The target is a transcriptional repressor from Sulfolobales, possibly a single domain of it.

Target sequence: MLSVANDYRLGMDLAEELRSKGLKVTPQRLAVLRVVSSGGHYTGEQIYEMLKKSEPGISLSTIYNSLEALRESGLLNSFEARGVTWYEFRKEPHANVICLDTGEIVDVDVDLSQLTSSIDSKGMRTRGVNLVVYAECRPNETAPQGGADGR

Starting minibinder: MSREELEKAYAKILLKLIEKMQEAKEKGDDDAFDELFEAFKKVFKESERRGVKLPEEVYEKFKKALFQ

Folding the sequences together gives this model.
Amino acid sequence: MLSVANDYRLGMDLAEELRSKGLKVTPQRLAVLRVVSSGGHYTGEQIYEMLKKSEPGISLSTIYNSLEALRESGLLNSFEARGVTWYEFRKEPHANVICLDTGEIVDVDVDLSQLTSSIDSKGMRTRGVNLVVYAECRPNETAPQGGADGR
Amino acid sequence: MSREELEKAYAKILLKLIEKMQEAKEKGDDDAFDELFEAFKKVFKESERRGVKLPEEVYEKFKKALFQ
Repeated sequence: MLSVANDYRLGMDLAEELRSKGLKVTPQRLAVLRVVSSGGHYTGEQIYEMLKKSEPGISLSTIYNSLEALRESGLLNSFEARGVTWYEFRKEPHANVICLDTGEIVDVDVDLSQLTSSIDSKGMRTRGVNLVVYAECRPNETAPQGGADGR
Repeated sequence: MSREELEKAYAKILLKLIEKMQEAKEKGDDDAFDELFEAFKKVFKESERRGVKLPEEVYEKFKKALFQ
């Protein structure tokens, strides 16, 4: 009972996020948000493959259209790393640290208030900030074979 | 209306709204889906205010309408 109630609350919360950005509540937008809202970093292809399991007829173009709408609204951030576009659910300002030795992508909190204030003072509106940092995440250990990202 | 009758009435309305949301989703009618979601939300919040206990079917089908 309680676990089922909590599952529907996720749907309500995600729909409120969409409405807060002036977006219609649509099945495709909700589906994408469900995937990314648990945290982590995803390529568009990864999101497509995850959703295709539950909706076999869904197209890659539909997924990318939804991702673009969500990114444009500010609900998703995107960044380029390792030659592909990655998506994440919007959250508190952070850097995406690309671990050269482990292949992981790690969030590190940052204070971007001075940057956004400078942008605001010029009459502009920040729609997103992408900080990509390349690092050794375990410099005192031998990196696992295949130092490939996130897989 | 008895408590049991009230619970059945809310469940019937909510299940009908879910059915219509599924139809809107299948047709690709995003405007209808959005409107039906809002209607569902209003009725659902009223059921909570009145302390109505809804059957599991409502929650499972709602989740499916949103995410499947």

All structures and outcomes here were computed, so each verdict reflects a prediction and not a laboratory measurement.

The first step, K41T in the binder's second helix, improved predicted binding. Lysine had packed on target M12 and formed a salt bridge with E16, but its positive charge also lay close to the target's R19. Threonine kept only the M12 contact, while binder F37 gained target L30 and binder F40 lost M12. Relief from the repulsion may have outweighed the lost salt bridge. K41T entered the baseline.

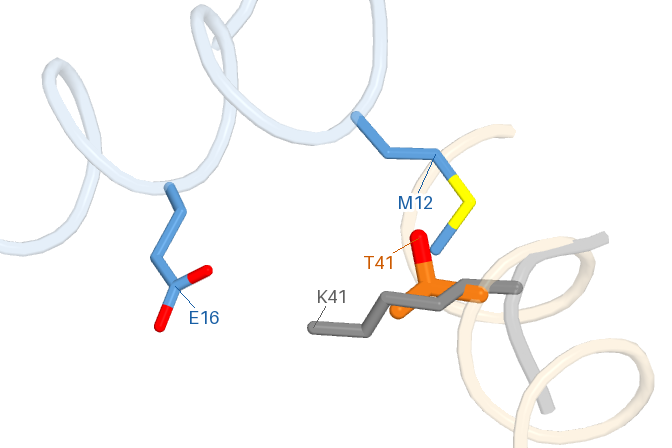
K41T beside target M12 and E16, with the old side chain in gray, the new one in orange and target residues in blue. Dashes in these pictures mark polar contacts in a single prediction; only those that persist from model to model count as bonds in the text.

F67Q, near the end of the third helix, was disfavored by the calculation. Phenylalanine had rested on target G11, L30 and R34, whereas glutamine only grazed R34, S54 and E55. Binder L66 also lost its contact with G11, although binder K45 picked up M12. Glycine leaves room on a helix surface for a large ring, and a slimmer, polar side chain probably could not fill it. F67 stayed.

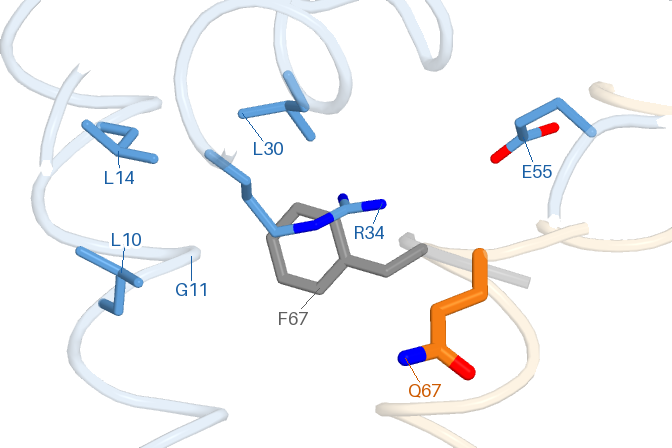
F67Q with target L10, G11, L14, L30, R34 and E55.

With F44L, in the second helix, predicted binding was unchanged. Phenylalanine had packed on target M12 in the baseline, and leucine touched both M12 and Y8. An aliphatic side chain apparently served as well as a ring here, and the mutation was not carried forward.

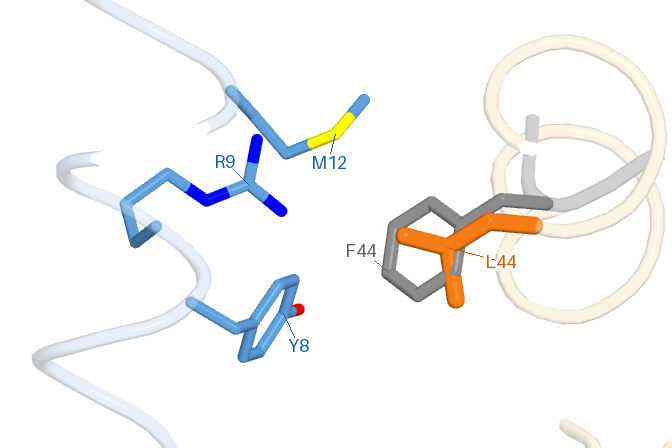
F44L with target Y8, R9 and M12.

F33H, early in the second helix, was predicted to be harmful. Phenylalanine had covered target V25, T26, P27 and L30. Histidine held the V25–P27 stretch and added a hydrogen bond to the V25 backbone, but it no longer reached L30, and binder F67 lost L30 as well. The new bond seemingly did not make up for placing a smaller, more polar ring on this largely hydrophobic patch. F33 was retained.

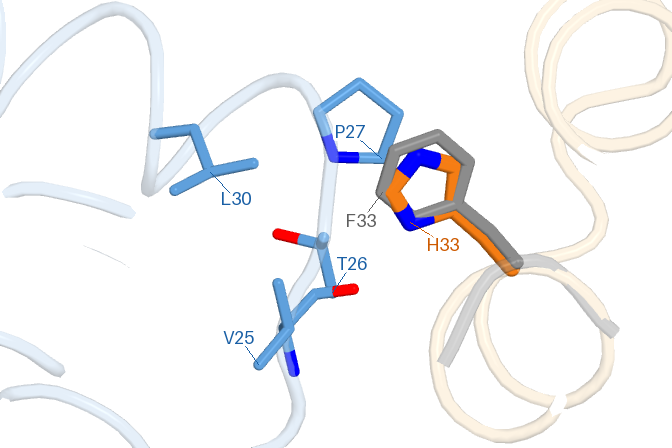
F33H with target V25, T26, P27 and L30.

T41H made no appreciable difference to predicted binding. Histidine kept threonine's contact with target M12 and also packed on E16 and hydrogen-bonded to it. Binder F40 regained M12 and binder F37 traded L30 for R19, while binder D34 lost a backbone hydrogen bond with R19. Histidine is usually uncharged, so the result fit the idea that lysine's charge had been the drawback at this position. The baseline kept T41.

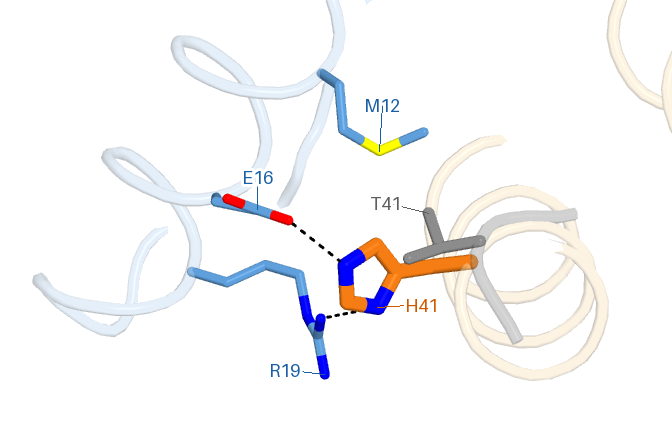
T41H with target M12, E16 and R19.

Q68E, at the binder's C-terminus, was predicted to be harmless. Glutamine had only brushed target S54, and glutamate brushed S54 and E55. The added negative charge was probably too loosely engaged to matter, even near an acidic residue. It was not adopted.

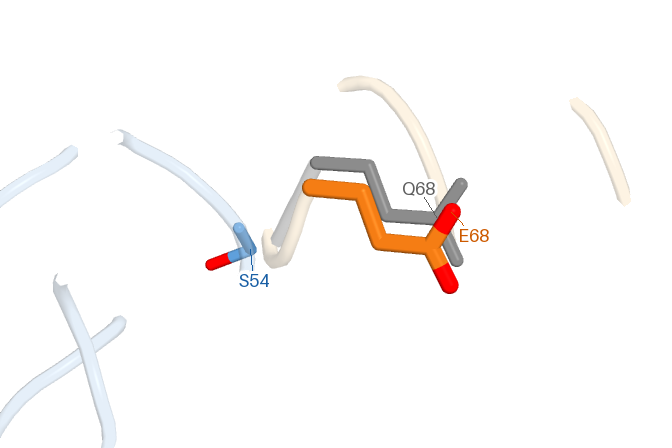
Q68E near target S54.

The calculation was indifferent to F44Y. Like leucine before it, tyrosine packed on target Y8 as well as M12, and its hydroxyl found no hydrogen-bond partner on the target. The position appeared to accept a range of bulky side chains, and F44 remained.

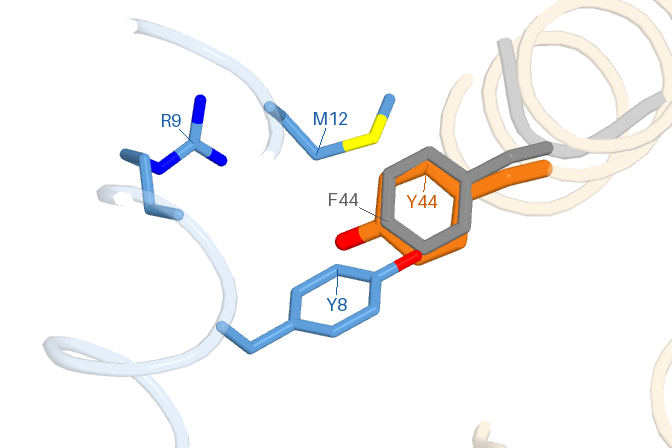
F44Y with target Y8, R9 and M12.

D31E, near the start of the second helix, left predicted binding where it was. Aspartate and glutamate both formed a salt bridge with K24 in a target loop, whose flexible side chain could presumably meet an acid of either length. D31 stayed.

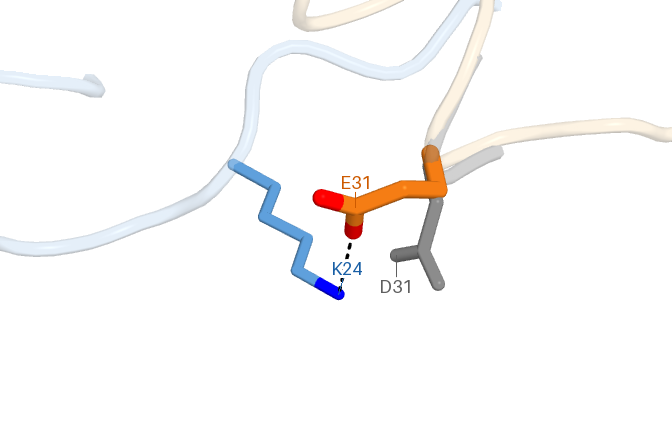
D31E with target K24.

F67W was favored by the calculation. Tryptophan packed on the same target residues as phenylalanine, G11, L30 and R34, and elsewhere binder E38 began to pack on R19. With its partners unchanged, the larger ring may simply have covered the space over G11 more fully, a reading consistent with the loss predicted for glutamine. F67W joined K41T in the baseline.

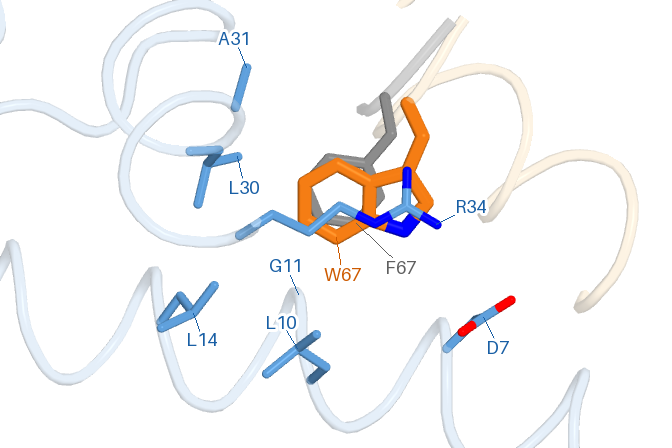
F67W with target D7, L10, G11, L14, L30, A31 and R34.

Predicted binding was unchanged by K61R, in the third helix. Neither lysine nor arginine made steady contact with the target. Binder K63 lost its salt bridge with target D7 at no evident cost, and the mutation was set aside.

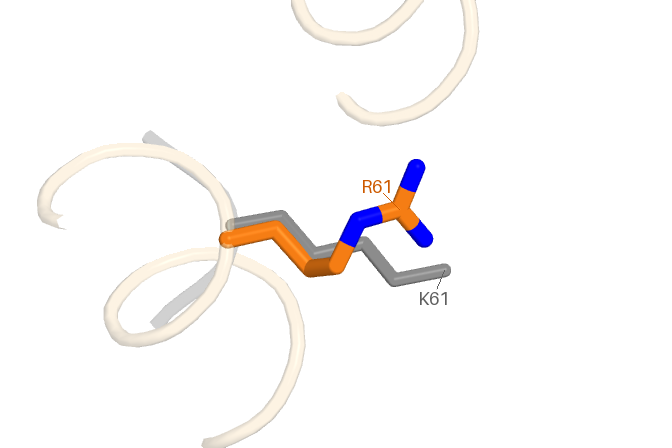
K61R, with no target residue close enough to be drawn.

Y59A, also in the third helix, was neutral in the calculation. Alanine still packed on target V4 and Y8, as tyrosine had, and a backbone hydrogen bond with Y8 appeared. Binder F40 and V58 gained contact with Y8, and binder L66 with L30. Against that, binder F62 lost M12, and the salt bridges from binder E38 to R19 and binder K63 to D7 disappeared. Repacking around Y8 may have compensated for the missing ring. The baseline kept Y59.

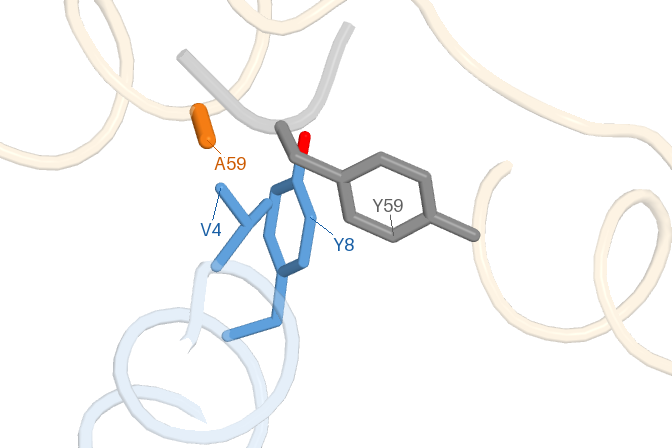
Y59A with target V4 and Y8.

R3Q, at the start of the first helix, had no notable effect on predicted binding. It removed a positive charge, but neither side chain had a lasting contact with the target. R3 was left in place.

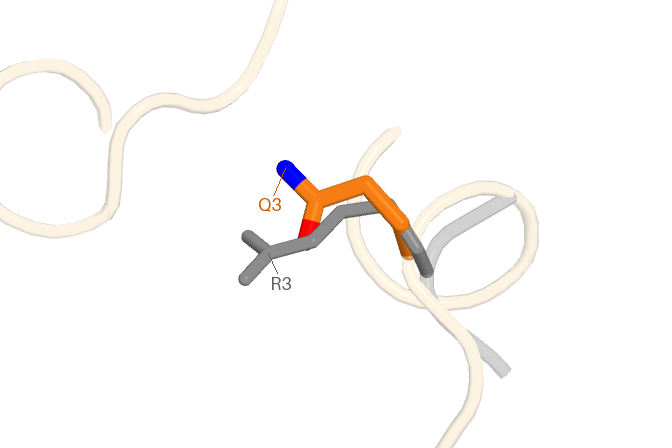
R3Q, with no target residue near enough to be shown.

For K63N, in the third helix, the prediction was again about level with the baseline. Lysine had packed on target D7 and formed a salt bridge with it. Asparagine packed on D7 and Y8 and hydrogen-bonded to the backbone of V4 and Y8. One kind of polar contact seemed able to replace another, and K63 was retained.

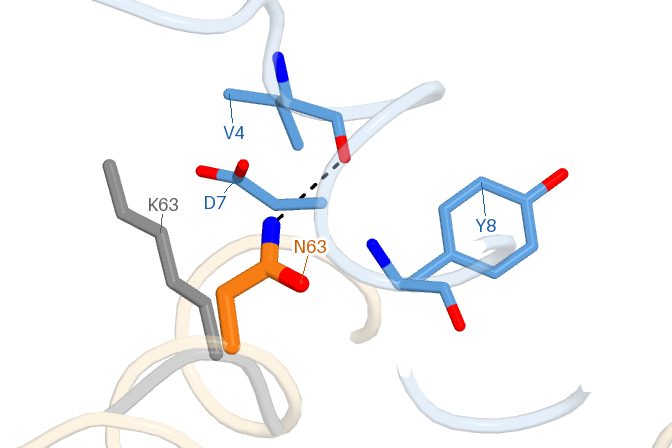
K63N with target V4, D7 and Y8.

F33Y was predicted to be harmless. Tyrosine reproduced phenylalanine's packing on target V25, T26, P27 and L30. Set beside histidine, this suggested that a polar group was acceptable as long as the ring was large and hydrophobic enough to cover L30. The mutation was not carried forward.

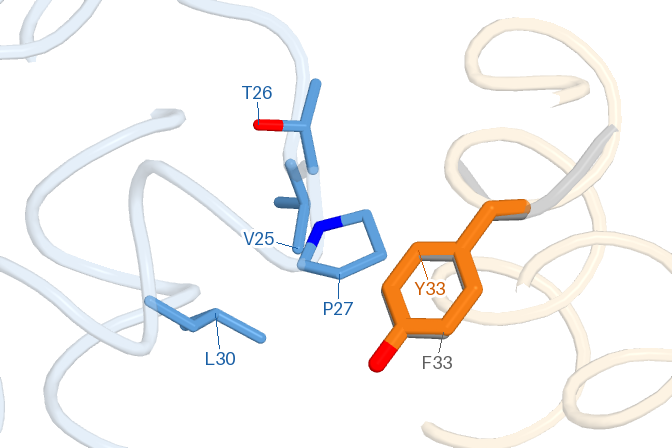
F33Y with target V25, T26, P27 and L30.

F37L, in the middle of the second helix, left predicted binding essentially unchanged. Phenylalanine had packed on target M12, A15, V25 and L30, while leucine made only glancing contact with A15, R19, V25 and L30. Binder K63 and L66 gained target Y8, but the salt bridges from binder E38 and K63 were lost. The contacts did not explain why such thinned packing was tolerated. F37 stayed.

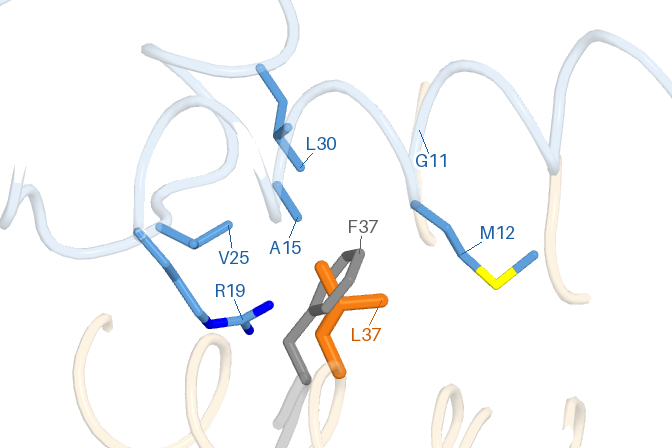
F37L with target G11, M12, A15, R19, V25 and L30.

D31E, now made with W67 present, was once more neither favored nor disfavored. Glutamate preserved aspartate's salt bridge with target K24, and the baseline did not change.

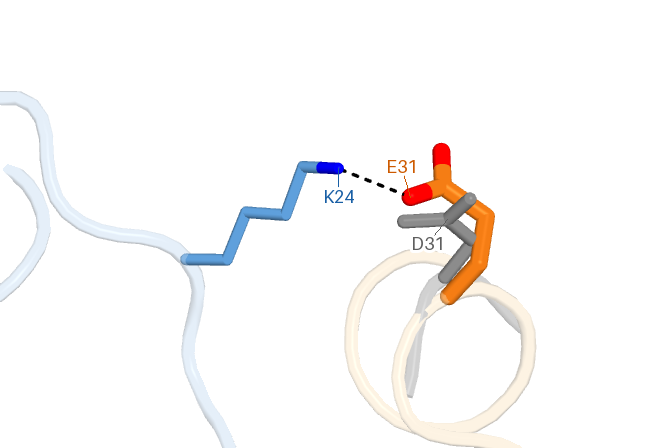
D31E beside target K24.

The best design overall carried K41T/F67W. The calculation favored it over the starting design by a wide margin, and its interface was predicted with confidence.

Final sequence: MSREELEKAYAKILLKLIEKMQEAKEKGDDDAFDELFEAFTKVFKESERRGVKLPEEVYEKFKKALWQ

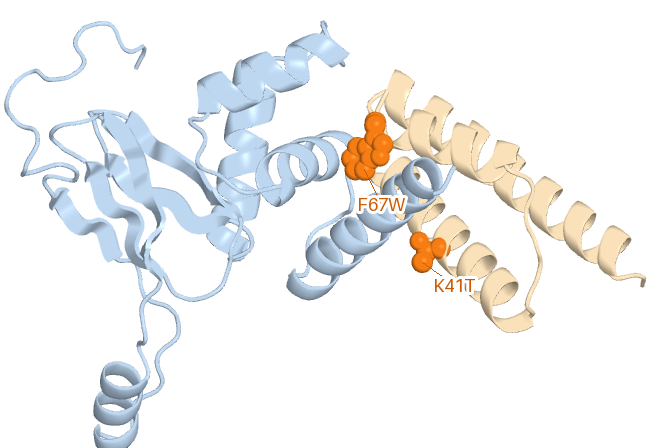
The final complex, with the target in pale blue, the binder in pale orange and the side chains that differ from the start as orange spheres.

For this target, the predictions favored large aromatic residues at two binder positions that both touched target L30. Position 67 did best with tryptophan over G11, L30 and R34, and position 33 with phenylalanine or tyrosine across V25–P27 and L30. At position 41, they preferred threonine or histidine against target M12.

The rest of the modelled hydrophobic face, binder F37, F44, Y59 and F62, covered target V4, Y8, M12, A15, V25 and L30. It was more forgiving where tested, accepting leucine at 37, leucine or tyrosine at 44 and alanine at 59, each on its own. Around it, binder D31 paired with target K24, D34 and E38 with R19, E48 with R9, and K63 with D7. Either acid suited position 31 and asparagine could stand in at 63, but the other pairings were not mutated directly.

The calculations argued against smaller, polar replacements such as histidine at 33 or glutamine at 67, and against lysine at 41, near target R19. They gave no reward for the mutations tried at binder positions 3, 61 and 68, which had little or no contact with the target.